Substitutions in a minibinder against a class A beta-lactamase

The target is a class A beta-lactamase catalytic domain-containing protein from Thermoactinomycetaceae.

Target sequence: MNGQSPFQKLSGSLDAWKKKSSGIWGIWMEDLNTGEKWIWNEKQPFVAASMIKVPVMVAVYRAHALGKLCLSDRIELRREDRVGGSGVLQHLSYGTKFTIQDLVTLMIIQSDNTATNLLIDRLGKEFVQETLLALEMTDTVFINRLHIVPAGSNKTNQITAKDMARCFRLLATGQAVSRDASRKMVEILKKQQWRNCLPGRLPPSDSEIIGSLPRWEMAHKTGWVNQTLHDGGILYIASHSLILVVLSSGLDHHQAQREINHIGKWVYDAYTQASR

Starting minibinder sequence: DIDFDRALDDLLNDPDFQRLVAEYDRPDDPDELYEALERVFDRIAEKFGLDNADLETFLEDLAKRTNGKYPFYPEH

Here is the predicted structure of the unmutated complex.
């Protein structure tokens, strides 16, 4: 008669890990099907790094819904638009035009900083800030385009696990802008190419059987800068939809990645082993 | 081919760089400050033929040479 839920098993693993962990963590784990949650330091501010690109994507879709732009509009890549860090546009020829839709895709799946800044310039910083308010992400700070930034500074974009979890929940439940817009944004997040954090130790998602449903899917976004490593999104596994947000600072990059890999594996094991 | 030592010396002696880093602990407008710093970095990169990967190496060397006084990193 010991019917421990998958989430209760996960919570036990997280509780044990928390006692021994180093670094600063902000975590929100939520099963959307049961309402179960595991939360730690959810209001702790972190340097956003590329996690800020998720609400920037919502701002693009919100601007589209308000008639302020079309996703098919084209923006020319100019030499002065190039931004270092993550992404591929910084390496392409000048004069190429990209649709806003393609820039959003690159911003999310390749974490493209050049695409991000082109989109922010098109939206205006004030509109992104208004979008954060509309999402009720009141502890999220958006003050700058993506840049080369000083390490350890609190003078750049900031996020919390609570606000990022809210953003992903609104996406997962069809409430970010509209149901259709939310679906499209989740599909972009599912095409994420940076899969080394939360899903990094999961088995391959594809089944060996052609045409069968994947074993799991994840719609997510990573972010990192010196001693900062984040991953967050929506994990679809064993007929459950999970909000997972893991923010970290103060650890060596490889140590943080290993800890996040362990967390992802405990989620997977709790939901796949308990049902079998 | 790339002379990182000369590039670092040029940066550290650049009057705009010196002025801008004096502000970075207390910027009135962080975006404007970071954009101004990036224009200085871009000027150095063009002068010495640094691509973006070279620029990341250059910024790591800047942090080391200054004992962490100027720890600038691109976002990912």
């Amino acid at each position: 008669m010991n019917g421990q839920s998958p989430f209760q098993k996960l919570s036990g693993s997280l509780d044990a890990w928390k006692k021994k962990s180093s670094g600063i963590w902000g975590i929100w784990m939520e099963d959307l099907n049961t309402g179960e949650k595991w939360i730690w330091n959810e209001k702790q501010p972190f340097v956003a790094a590329s996690m800020i690109k998720v609400p920037v994507m919502v701002a693009v879709y919100r601007a589209h819904a308000l008639g302020k732009l079309c996703l098919s509009d084209r923006i020319e890549l100019r030499r002065e638009d190039r931004v270092g860090g993550s992404g591929v546009l910084q390496h392409l020829s000048y004069g190429t035009k990209f649709t806003i839709q393609d820039l959003v895709t690159l911003m999310i799946i390749q974490s493209d900083n050049t695409a991000t800044n082109l989109l922010i310039d098109r939206l205006g910083k004030e509109f992104v800030q208004e979008t954060l308010l509309a999402l009720e992400m009141t502890d999220t700070v958006f003050i700058n385009r993506l840049h080369i930034v000083p390490a350890g500074s609190n003078k750049t974009n900031q996020i919390t696990a609570k606000d990022m979890a809210r953003c992903f929940r609104l996406l997962a439940t069809g409430q970010a802008v509209s149901r259709d817009a939310s679906r499209k944004m989740v599909e972009i997040l599912k095409k994420q190419q940076w899969r080394n954090c939360l899903p990094g130790r999961l088995p391959p998602s594809d089944s060996e059987i052609i045409g069968s449903l994947p074993r799991w899917e994840m719609a997510h976004k990573t972010g990192w800068v010196n001693q900062t490593l984040h991953d967050g999104g929506i994990l679809y596994i064993a007929s459950h939809s999970l909000i997972l947000v893991v923010l970290s600072s103060g650890l060596d990059h490889h140590q943080a990645q290993r800890e996040i890999n362990h967390i992802g594996k405990w989620v997977y094991d709790a939901y796949t082993q308990a049902s079998r | 081919d790339i002379d990182f030592d000369r590039a670092l010396d040029d940066l550290l002696n650049d009057p705009d760089f010196q002025r801008l880093v004096a502000e970075y602990d207390r910027p009135d407008d962080p975006d404007e400050l970071y954009e101004a710093l990036e224009r200085v970095f871009d000027r150095i990169a063009e002068k010495f033929g640094l691509d973006n990967a070279d620029l990341e190496t250059f910024l790591e060397d800047l942090a080391k040479r200054t004992n962490g006084k100027y720890p600038f990193y691109p976002e990912h």

All structures, and all verdicts on whether a substitution strengthens, weakens or maintains binding, come from computation rather than measurement.

The Y34N/H76L mutant is predicted to impair binding relative to the starting design, which remains the incumbent. It replaces an aromatic ring in the binder's third helix with a small amide, and the C-terminal histidine with an aliphatic side chain. Neither design can be placed reliably on the target, so contacts do not explain the difference.

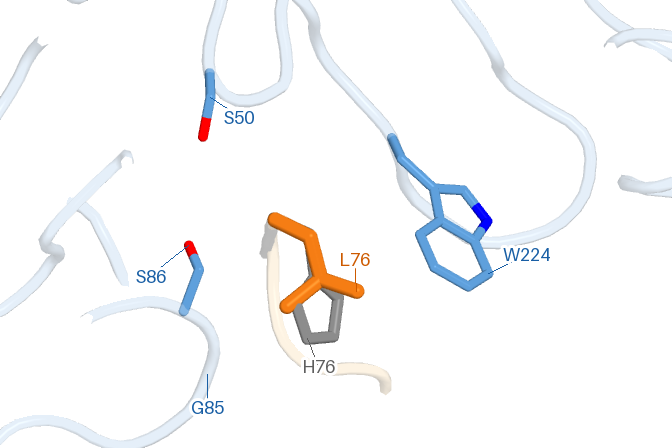
H76L is shown with target Ser50, Gly85, Ser86 and Trp224, with the old side chain in gray, the new one in orange and target residues in blue. Dashes in these pictures mark polar contacts in a single prediction; the text follows the consensus of the predictions, so the two can differ.

R26E is predicted to be neutral and is not kept. It reverses a charge in a binder loop. The starting design has no dependable pose from which to read the role of Arg26, and the new Glu26 forms no persistent contact with the target.

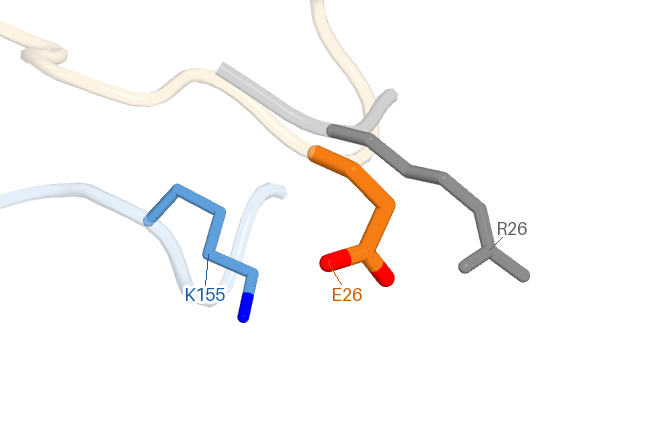
R26E is shown with target Lys155.

Predicted affinity is lower for D25S/Y34R, and the starting design stays in place. The mutant removes a negative charge from the same loop and puts a positive one in the third helix. Its placement on the target is again uncertain, which leaves the cause of the decline open.

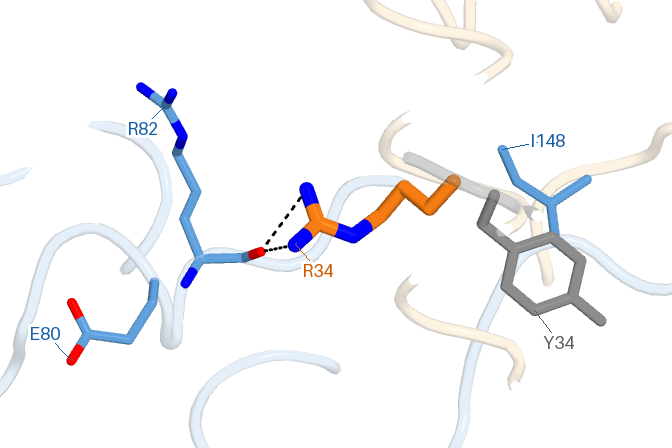
Y34R is shown with target Glu80, Arg82 and Ile148, with the old binder superimposed on the new pose.

E35A is predicted to improve binding and becomes the incumbent. The binder now adopts a well-defined pose, in which Ala35 of its third helix rests against target His147. The contacts of the former glutamate are unknown, but a plausible reading is that a methyl group fits beside the histidine ring, where a longer, charged side chain would be crowded or costly to strip of water. Alanine also favors helix formation, which may contribute.

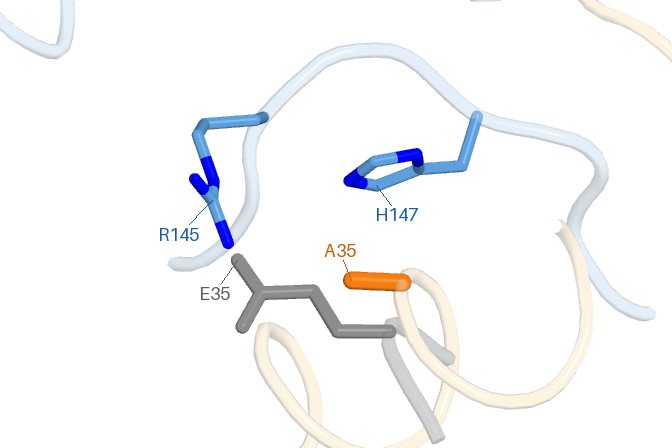
E35A is shown with target Arg145 and His147.

With D42Q/E56L the modelled interface deteriorates, and the mutant is discarded. In the incumbent, binder Asp42 forms a salt bridge with target Arg82, while binder Glu56, in the fourth helix, only grazes target Trp224. The mutant lacks both negative charges and has no reliable pose. Giving up the salt bridge without a compensating contact may be part of the cost, although the two substitutions cannot be separated.

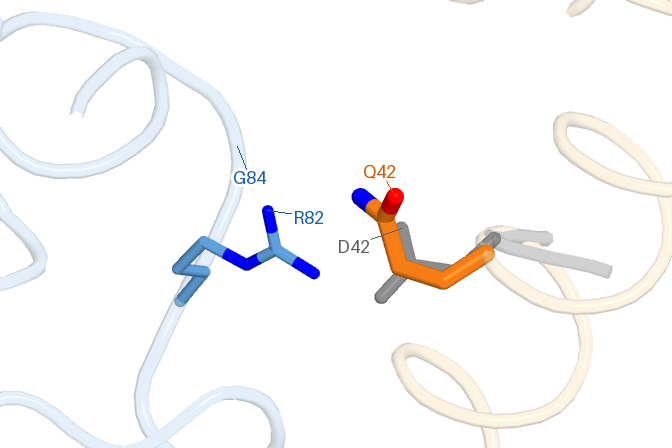
D42Q is shown with target Arg82 and Gly84.

E75I, in the binder's C-terminal tail, is predicted to be beneficial and is carried forward with E35A. Binder Glu75 lies against target Leu146 and Val149 and hydrogen bonds to the backbone of target His147, while its own backbone bonds to target Asn113. Ile75 gives up the His147 bond but keeps the other contacts, adding packing against target Ala49 and a main-chain hydrogen bond with target Ser86. Next to it, binder His76 loses a bond between its backbone and that of target Ser50. Alanine, leucine and valine make this a nonpolar patch of the target, which probably suits a branched hydrocarbon better than a carboxylate.

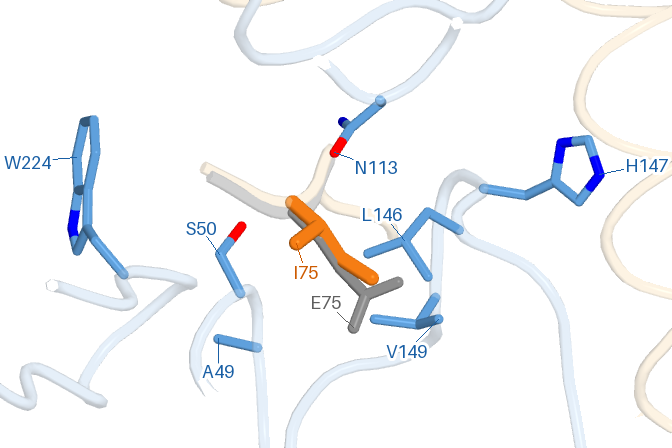
E75I is shown with target Ala49, Ser50, Asn113, Leu146, His147, Val149 and Trp224.

P74T/H76V leaves predicted affinity essentially unchanged, so the incumbent stands. Binder Pro74 only brushes target Gly85, Ile148, Trp224 and Val225, whereas Thr74 settles against Ile148. Binder Val76 keeps the hydrogen bonds that the His76 backbone makes to target Ser50 and Trp224, and trades packing on target Gly85 for Trp194. Elsewhere, binder Asp25 gains a salt bridge with target Lys155 as binder Pro27 loses contact with that lysine, and binder Tyr73 reaches target Val225. These gains and losses appear to balance.

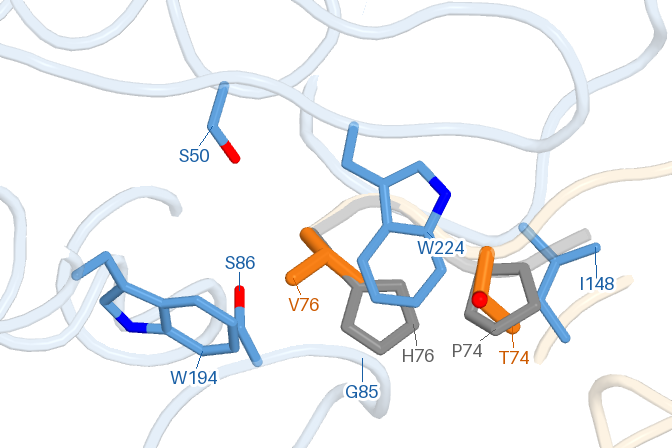
P74T and H76V are shown with target Ser50, Gly85, Ser86, Ile148, Trp194 and Trp224.

D31I/F72Q is predicted to impair binding severely and is rejected. Binder Asp31, near the start of the third helix, forms salt bridges with target Lys125 and Arg145, hydrogen bonds to the Arg145 backbone and sits against target Asn144 and Arg145. In the tail, binder Phe72 covers target Ile148 and Pro150. The mutant no longer has a defined pose. Isoleucine cannot pair with the basic residues, and glutamine is a poor substitute for a ring on a nonpolar surface, so either substitution or both could be responsible.

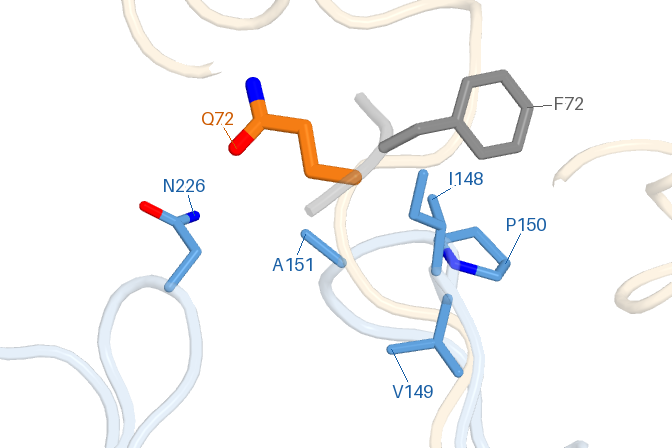
F72Q is shown with target Ile148, Val149, Pro150, Ala151 and Asn226, with the mutant superimposed on the earlier design's pose.

The modelled interface improves with D42F/Y73V, and both substitutions join the incumbent. In the design being replaced, binder Asp42 no longer holds its earlier salt bridge or any other stable target contact. Phe42 lies across target Arg82, Val83 and Gly84, where a flat ring can plausibly use both the arginine side chain and the loop backbone. In the tail, binder Val73 retains the main-chain hydrogen bond of Tyr73 to target Val149 and its packing against target Ala151 and Asn226, and also meets target Val225. Binder Glu46 gains a salt bridge with target Arg79, and binder Asn52 comes against target His91. The benefit may arise at either substituted site.

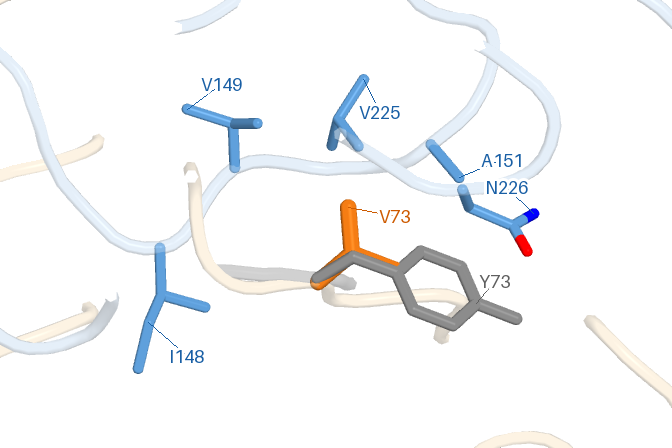
Y73V is shown with target Ile148, Val149, Ala151, Val225 and Asn226.

Predicted affinity is far lower for E32P/I75F, which is dropped. In the incumbent, binder Glu32 pairs with target Arg145, and binder Ile75 nestles among target Ala49, Val149 and Val225 while its backbone bonds to target Ser86 and Asn113. The mutant cannot be positioned with confidence. Proline removes the charge and may distort the start of the third helix, and phenylalanine may be too bulky for the space that isoleucine fills. This pair does not distinguish between those explanations.

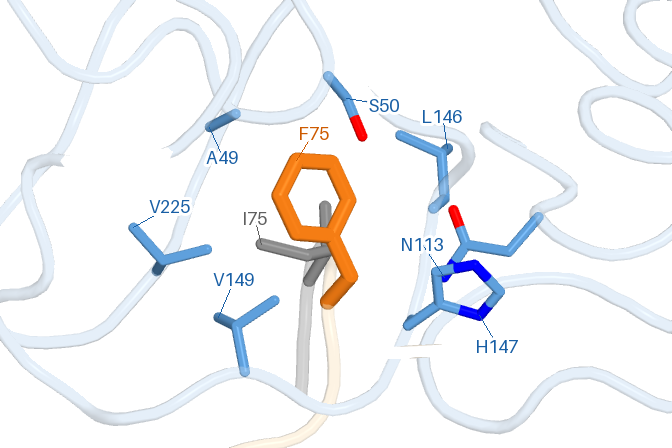
I75F is shown with target Ala49, Ser50, Asn113, Leu146, His147, Val149 and Val225.

P74F/H76Y is predicted to improve binding and becomes the new incumbent. Where binder Pro74 makes only glancing contacts, Phe74 lies against target Gly84, Gly85 and Ile148. Glycines leave the backbone exposed, offering a surface that an aromatic ring can cover. Binder Tyr76 reproduces the contacts of His76, packing against target Gly85, Ser86 and Trp224 and bonding through its backbone to target Ser50 and Trp224. Binder Phe72 regains contact with target Ile148, while binder Tyr34 loses its packing on target His147, binder Glu38 its hydrogen bond to that histidine, and binder Asn52 its packing on target His91. Fuller packing of the tail may outweigh these losses, but neither substitution is tested alone.

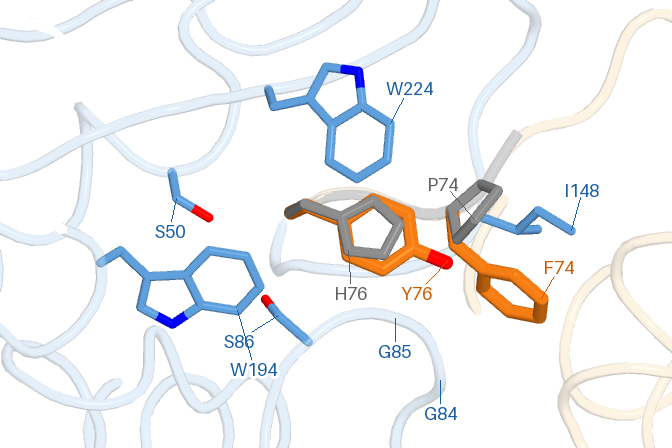
P74F and H76Y are shown with target Ser50, Gly84, Gly85, Ser86, Ile148, Trp194 and Trp224.

The E46D/N52D mutant is predicted to be neutral and is not adopted. Binder Asp46 keeps the salt bridge that Glu46 makes with target Arg79 and adds one with target Arg82. In the fourth helix, binder Asn52 hydrogen bonds to target Gln90, whereas Asp52 bonds to and rests on target His91. Binder Glu38 recovers its bond to target His147, and binder Leu59 loses contact with target Ile148. The added polar contacts bring no net gain, perhaps because they largely replace interactions with water.

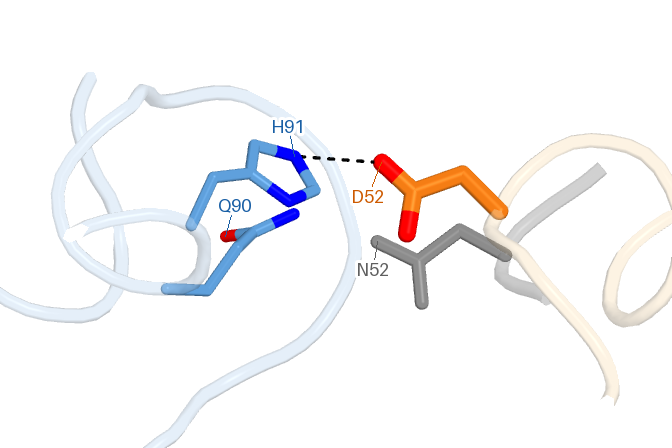
N52D is shown with target Gln90 and His91.

L59F is predicted to be deleterious, so leucine stays at this position in the fourth helix. Both side chains contact target Ile148, and the differences lie elsewhere. Binder Tyr24 loses its packing on target Pro150, binder Tyr34 shifts from target Asn144 and Val149 to His147, and binder Asp31 gains a hydrogen bond to that histidine. The larger ring seems to disturb the surrounding fit without finding a new partner of its own.

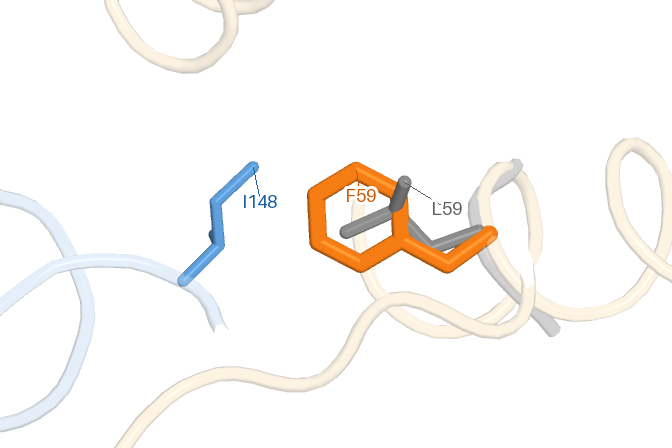
L59F is shown with target Ile148.

The modelled interface deteriorates with F42L/Y76F, and the incumbent is retained. Binder Phe42 rests on target Arg82 and Val83, whereas Leu42 scarcely reaches Arg82. Binder Phe76 keeps the contacts of Tyr76 and adds a main-chain hydrogen bond with target Ser50. The visible loss is at position 42, consistent with a need for a broad side chain there, although a cost from removing the tyrosine hydroxyl cannot be excluded.

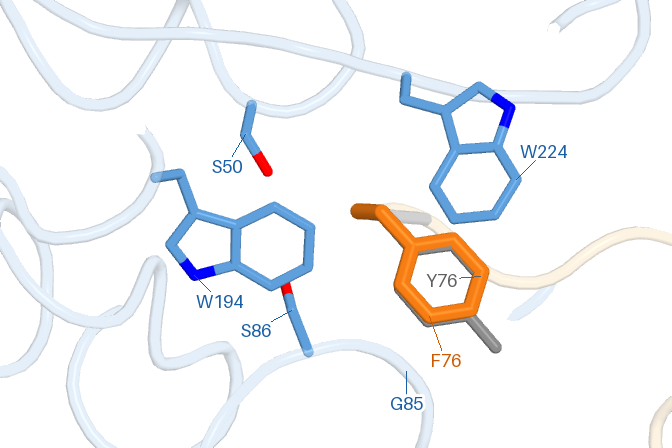
Y76F is shown with target Ser50, Gly85, Ser86, Trp194 and Trp224.

The best design overall is E35A/D42F/Y73V/P74F/E75I/H76Y. It is predicted to bind far better than the starting design, and its interface is modelled with confidence.

Final sequence: DIDFDRALDDLLNDPDFQRLVAEYDRPDDPDELYAALERVFFRIAEKFGLDNADLETFLEDLAKRTNGKYPFVFIY

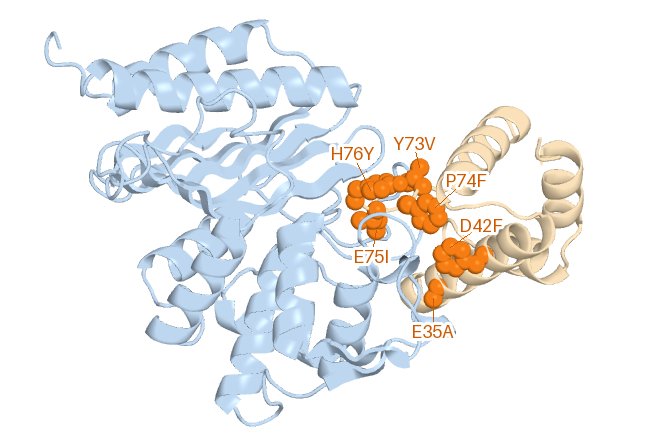
The final complex is shown with the target in pale blue, the binder in pale orange and the side chains that differ from the start as orange spheres.

The predictions favor a binder that surrounds the target loop from Ile143 to Ala151 with a helix and an extended tail. Target Ile148 is the nonpolar center, contacted by binder Phe41, Leu59, Phe72 and Phe74, while binder Tyr24 and Tyr34 cover target Pro150. The tail is held by main-chain hydrogen bonds from binder positions 71, 73, 75 and 76 to target Ala151, Val149, Ser86 and Trp224, respectively. Acidic binder residues meet the target's basic ones, Asp31 pairing with Lys125 and Arg145, Glu32 with Arg145, and Glu46 with Arg79. Binder Glu38 also bonds to the backbone of target Gly84 and Ile148.

Single substitutions give the clearest predicted preferences: a small residue at binder position 35, a branched aliphatic one at 75, and leucine over phenylalanine at 59. Paired substitutions suggest, less firmly, phenylalanine at 42 and 74, valine at 73 and tyrosine at 76, although position 76 keeps its backbone bonds with several side chains. The predictions give no reward for extra polar contacts around binder positions 46 and 52. They most strongly disfavor mutants that remove the acid at 31 or 32 while also making position 72 polar or position 75 bulkier.